The target is phosphomannomutase from Gammaproteobacteria.

Target sequence: MLLAAAGEGVISTLVKALPQRFTHSDRIQSFATEKSQMMIAEGKSDLANLLTLLGFDNVEIKSVDETDGLRITLSDQRIVHLRPSGNAPELRCYVEADSYENSKDCVERSLRYVQSL

Starting nanobody, numbered sequentially along the chain: QVQLVESGGGLVQPGGSLRLSCAASGFTDSNYRSGWFRQDPGKEREFVAALRSIDGSTAYADSVKGRFTISRDNAKNTLYLQMNNPKPEDTAVYYCARFVLRPGGGFFGARAYWGQGTQVTVSS

In silico complex, binder last:
Amino acid sequence: MLLAAAGEGVISTLVKALPQRFTHSDRIQSFATEKSQMMIAEGKSDLANLLTLLGFDNVEIKSVDETDGLRITLSDQRIVHLRPSGNAPELRCYVEADSYENSKDCVERSLRYVQSL
Amino acid sequence: QVQLVESGGGLVQPGGSLRLSCAASGFTDSNYRSGWFRQDPGKEREFVAALRSIDGSTAYADSVKGRFTISRDNAKNTLYLQMNNPKPEDTAVYYCARFVLRPGGGFFGARAYWGQGTQVTVSS
């Protein structure tokens, strides 16, 4: 332990200085593959609009990876990934954020929007 | 009593063009998504293009962007797929689909209706 002699408070400070990455995922079951493909294609046609509808305000797209559904990295380093399942008719949403609560909220909001389409 | 009937398939040469039609009958709903899908034997059905009834907005699979155009004629209740510059990999059975949104259910709960398909063969 680099800071064992300095006690618990210094260790806690060092942990807080490190980047914190938290993930959450959830799914919509019984969601036909064709529907997922259509929804992803519609979202890709206007990504800024998609992000606004999912509730991601005041952020810009840093990168997009389309090799497995739609994986968007935002300017605040959050990741939003809409992914059709390979082994069941379902759509999965995965979010990485700076807290568990933020990642969970983003997933719930995104899937709520998809279900309302 | 609802029906989707595709037509216009056939043999086309690379670099040519072909227009598919999908005549819809018996539908009364105004809020739906229309689409074209395609399938090779032994493979899963693949999305090609979509059109939303409400606002006319369109979306395309990356493999066909810039070459295919989806459109509709509301007076004839007919959906089209204009296939320009087709490639051998576009060879497939093309299916027309309509996803009719249920009241209060949105797209998730939409009921899917499918045509019987029309063969498109792009000579190599």

Every structure and binding effect described here is inferred by computation, not measured.

## Mutant 1

Q: What does R52Q/G106N do to the starting design, our initial reference?

A: It comes out far behind in the prediction. In the reference, binder R52 in CDR2 rests against target E42, and G106 in CDR3 grazes target S116 and L117. The mutant has no reliable pose. Losing a positive charge beside glutamate may hurt, as may crowding the loop.

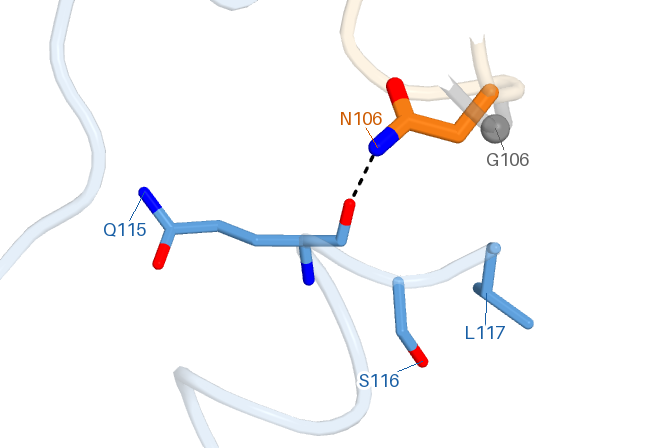
G106N beside target Q115, S116 and L117, with the old side chain gray, the new one orange and target residues blue. Throughout, dashed lines are the polar contacts of just the one model drawn; a bond that most other predictions lack is treated as absent in the text.

## Mutant 2

Q: How does R33S/F107Y fare?

A: The calculation strongly disfavors it. Binder R33 in CDR1 lies against target M38 and forms a salt bridge with E42, while F107 in CDR3 touches target K35, M38 and L117. No convincing complex emerges for the mutant. Serine cannot keep the salt bridge, though tyrosine's hydroxyl could also be costly.

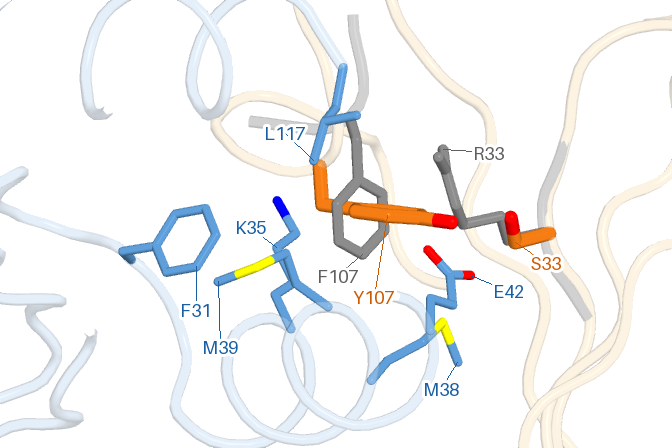
R33S/F107Y laid onto the reference pose, with target F31, K35, M38, M39, E42 and L117.

## Mutant 3

Q: What about G106A/A110S, both in CDR3?

A: This pair comes out ahead in the prediction and becomes the reference. Alanine settles against target S116 and L117, which glycine only brushes. Serine keeps the backbone hydrogen bond to target K35 and adds another hydrogen bond to it. Either small addition could explain the gain.

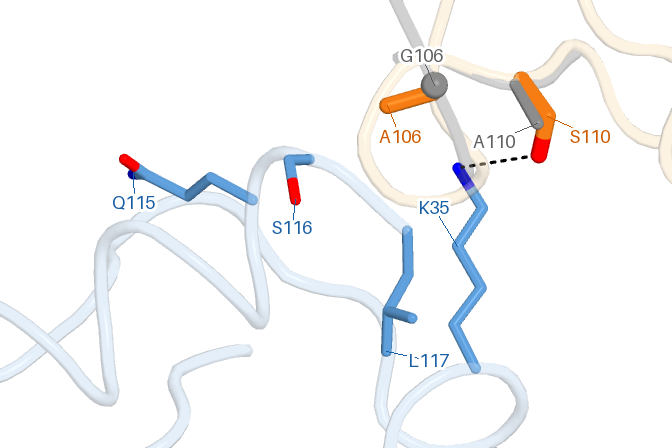
G106A/A110S with target K35, Q115, S116 and L117.

## Mutant 4

Q: What happens when those side chains grow, in A106L/S110T?

A: The mutant falls far behind in the prediction. Threonine keeps the bonds to target K35 and gains hydrogen bonds and packing with L117, but leucine loses alanine's contacts. Binder F37 and F107 also let go of target M38, and F107 of target K35. The lost packing probably outweighs the new bonds.

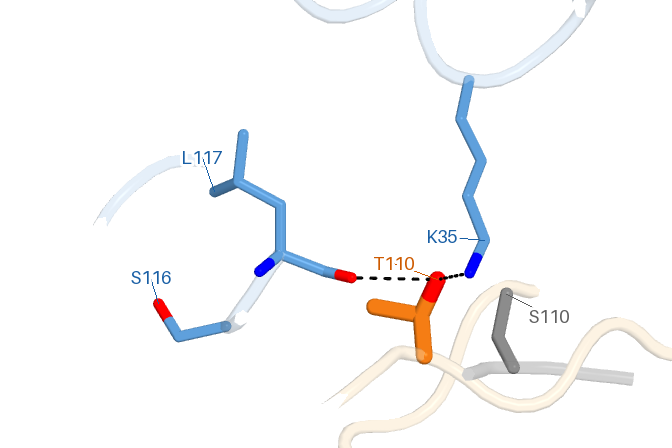
S110T with target K35, S116 and L117.

## Mutant 5

Q: Where does S34L/S110P land?

A: Far behind in the prediction, with no dependable pose. Binder S34 in CDR1 only skims target M38, whereas S110 hydrogen-bonds to target K35. Proline removes the hydroxyl and constrains the backbone, a plausible cause that this pair alone cannot establish.

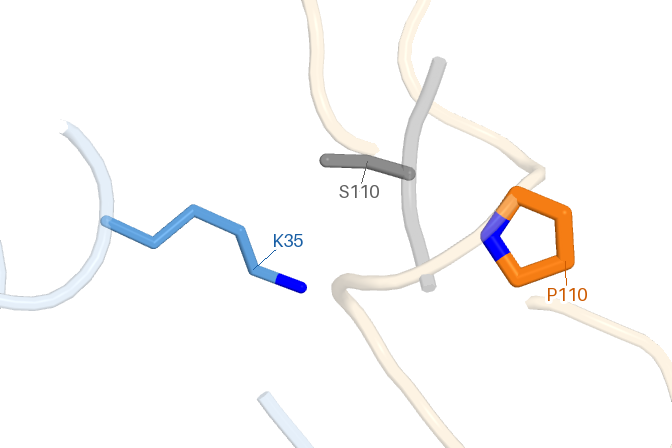
S110P with target K35.

## Mutant 6

Q: How does G35F/A106L compare with the reference?

A: It is heavily disfavored by the calculation. Binder G35 in CDR1 sits just within reach of target M38, and A106 lies against target S116 and L117. The mutant cannot be placed with confidence, perhaps because one or both sites lack room for bulk.

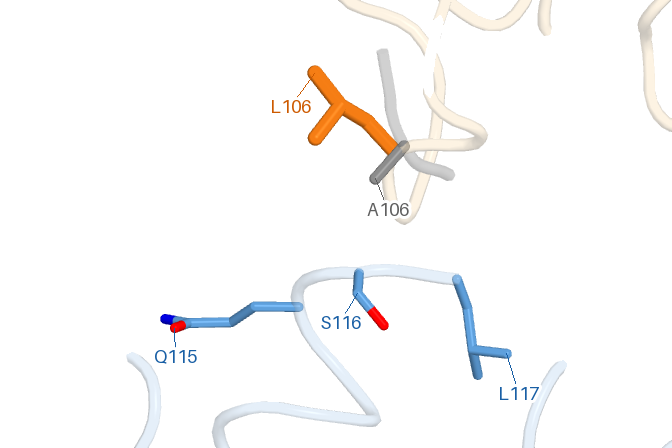
A106L laid onto the reference pose, with target Q115, S116 and L117.

## Mutant 7

Q: What follows from neighboring glutamines in CDR3, G109Q/S110Q?

A: The design drops far behind in the prediction. Binder G109 lightly touches target K35 and S110 bonds to it, but the mutant's pose is uncertain. Glutamine can form hydrogen bonds too, yet may be too long for this stretch of loop.

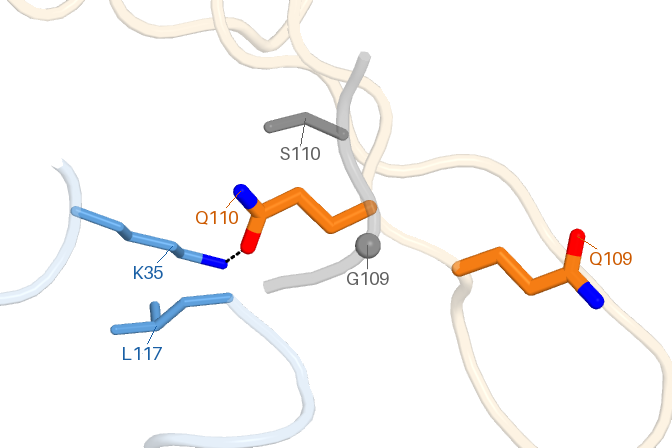
G109Q/S110Q with target K35 and L117.

## Mutant 8

Q: And R33N/G109Q?

A: The calculation disfavors it by a wide margin, leaving no trustworthy pose. Neutral asparagine cannot replace the salt bridge from binder R33 to target E42, and glutamine may distort the loop near target K35. The two effects cannot be separated.

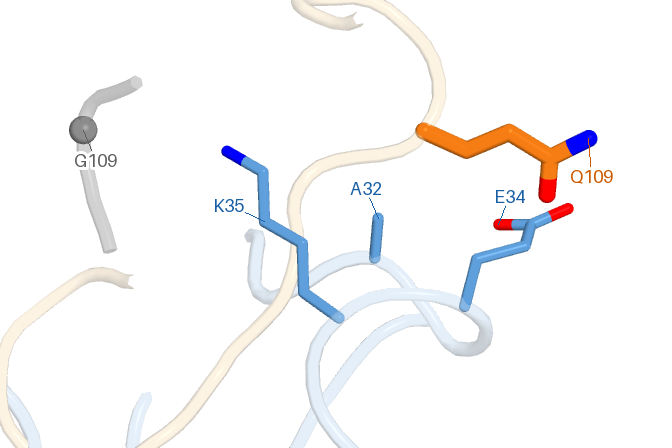
G109Q laid onto the reference pose, with target A32, E34 and K35.

## Mutant 9

Q: What does the calculation make of S34I/G109S?

A: It strongly disfavors the pair. The original residues make only glancing contact with target M38 and K35, respectively, yet the mutant finds no clear pose. Binder position 109 may need glycine's backbone freedom, or branched isoleucine may fit poorly at 34.

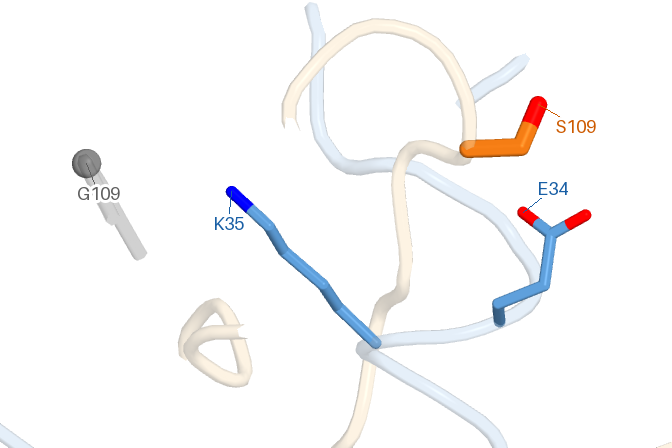
G109S laid onto the reference pose, with target E34 and K35.

## Mutant 10

Q: How do the CDR2 substitutions R52A/A59S perform?

A: They come out far behind in the prediction. Alanine gives up arginine's contact with target E42, while serine at 59 still meets target A41 and E42. Binder F108 gains a backbone hydrogen bond with target L117. Both mutants lacking R52 fare badly, suggesting that its charge or reach matters.

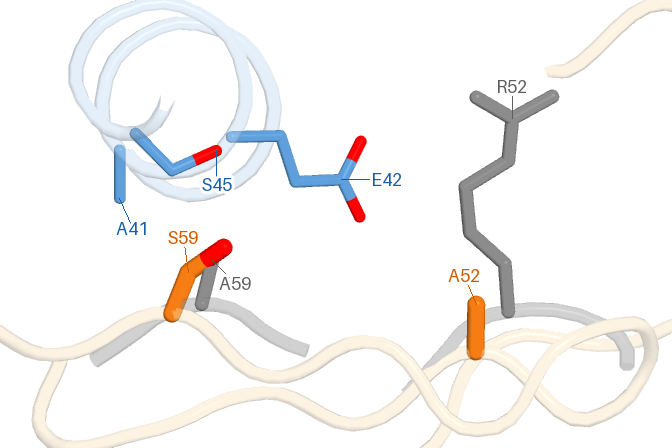
R52A/A59S with target A41, E42 and S45.

## Mutant 11

Q: What is the effect of L101S alone, in CDR3?

A: It is favored by the calculation and joins the reference. Neither leucine nor serine holds a lasting contact with the target, and binder A106 loses its packing against target S116. The contacts do not explain this gain.

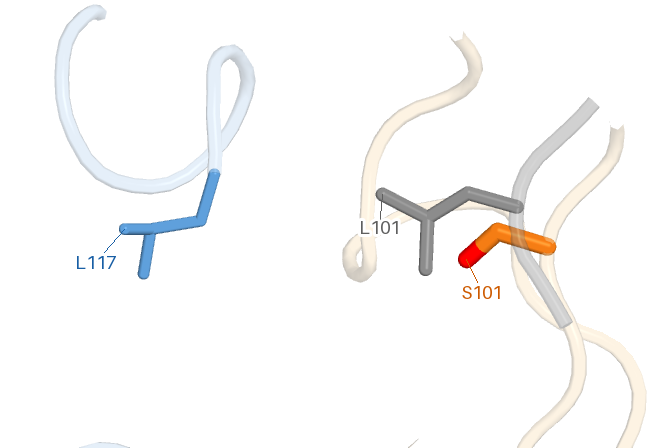
L101S with target L117.

## Mutant 12

Q: Where does F99V/S110R leave the design?

A: Far behind in the prediction, without a credible pose. In the reference, binder F99 in CDR3 covers target K35 and M38, and S110 bonds to that lysine. Valine offers less packing surface, and arginine brings bulk and like charge toward target K35. Either could be responsible.

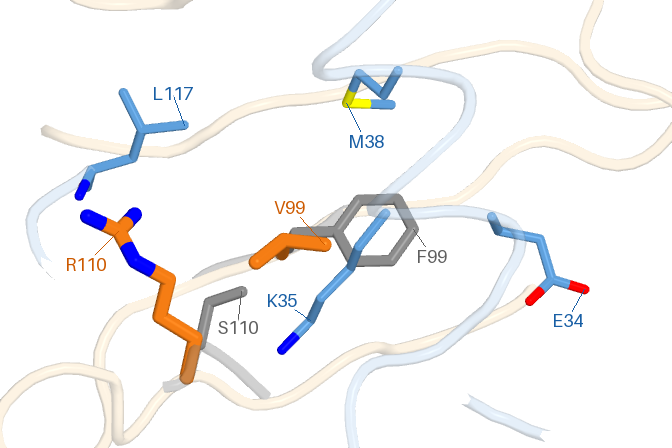
F99V/S110R laid onto the reference pose, with target E34, K35, M38 and L117.

## Mutant 13

Q: How does S34L/A112E fare?

A: It comes out ahead in the prediction and is carried forward as the reference. In CDR3, binder A112 has no stable target contact, but glutamate lies against target K35 and forms a salt bridge. Leucine at 34 loses serine's faint touch on target M38.

The pose also shifts. Binder A106 meets target Q115, binder D62 is no longer close to the like charge of target E66, and binder F107 loses its packing with target K35 and backbone bond with L117. The salt bridge is a likely contributor, though it is not tested alone. Leucine's acceptance here also points toward proline as the trouble in S34L/S110P.

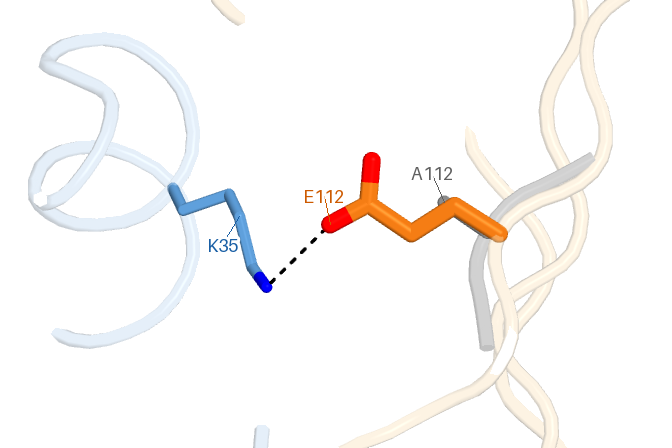
A112E with target K35, the old binder laid onto the new pose.

## Mutant 14

Q: What comes of adding charges to CDR3 with S101D/P103R?

A: The mutant is disfavored by the calculation. Neither position engages the target steadily before or after, but binder A106 loses contact with target Q115. The new charges or the loss of proline's rigidity may reshape the loop.

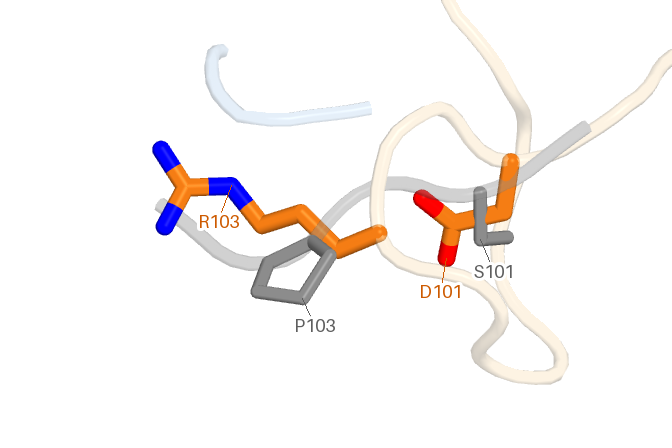
S101D/P103R, with no target residue near enough to draw.

## Mutant 15

Q: What about S101D/G105K?

A: It lands far behind in the prediction. Lysine leans on target S116, which glycine hardly reaches, while aspartate makes no lasting contact. Binder A106 again parts from target Q115. The shared S101D may cause that loss, and replacing G105 may add a further cost.

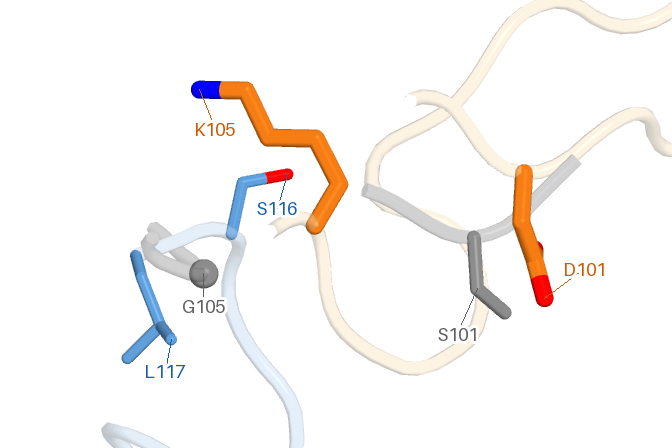
S101D/G105K with target S116 and L117.

## The resulting design

The best design carries S34L/L101S/G106A/A110S/A112E. It comes out far ahead of the start in the prediction, with a confidently modelled interface.

Final sequence: QVQLVESGGGLVQPGGSLRLSCAASGFTDSNYRLGWFRQDPGKEREFVAALRSIDGSTAYADSVKGRFTISRDNAKNTLYLQMNNPKPEDTAVYYCARFVSRPGGAFFGSREYWGQGTQVTVSS

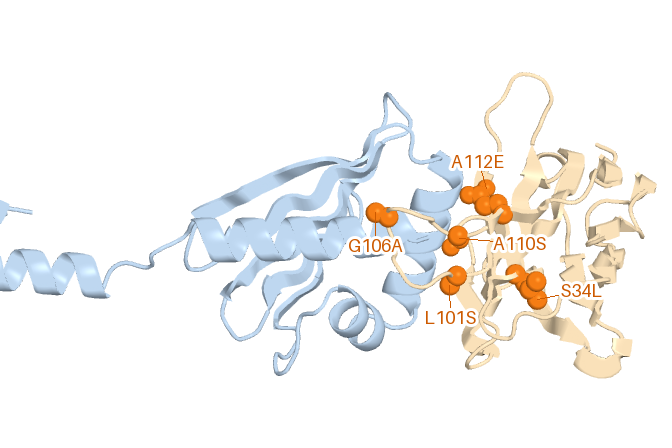
The whole final complex, with the target pale blue, the binder pale orange and side chains that differ from the start as orange spheres.

## What this target wants

The predictions favor nonpolar packing around target M38, bordered by complementary charges. Binder F47, A50, F99 and the long side chain of R33 surround that methionine. Binder F47 also contacts target Q37 and A41, F37 lies against target E34, and A59 meets target A41 and E42. Salt bridges join binder R33 to target E42, binder R45 to target E34, binder D62 to target K44, and binder E112 to target K35. Binder R33 also hydrogen-bonds to target Y113.

Near the target's C-terminus, the calculation favors small residues. In the final model, binder A106 rests on target Q115, while S110 now forms a backbone hydrogen bond with target S116 and touches L117. Serine is preferred to leucine at binder position 101, for reasons the contacts leave open.

The predictions disfavor mutants that remove binder R33, R52 or F99, replace G35, G105 or G109, enlarge A106 or S110, or put proline at 110 or aspartate at 101. All of these cautions come from paired substitutions, so the cost of each alone remains an inference.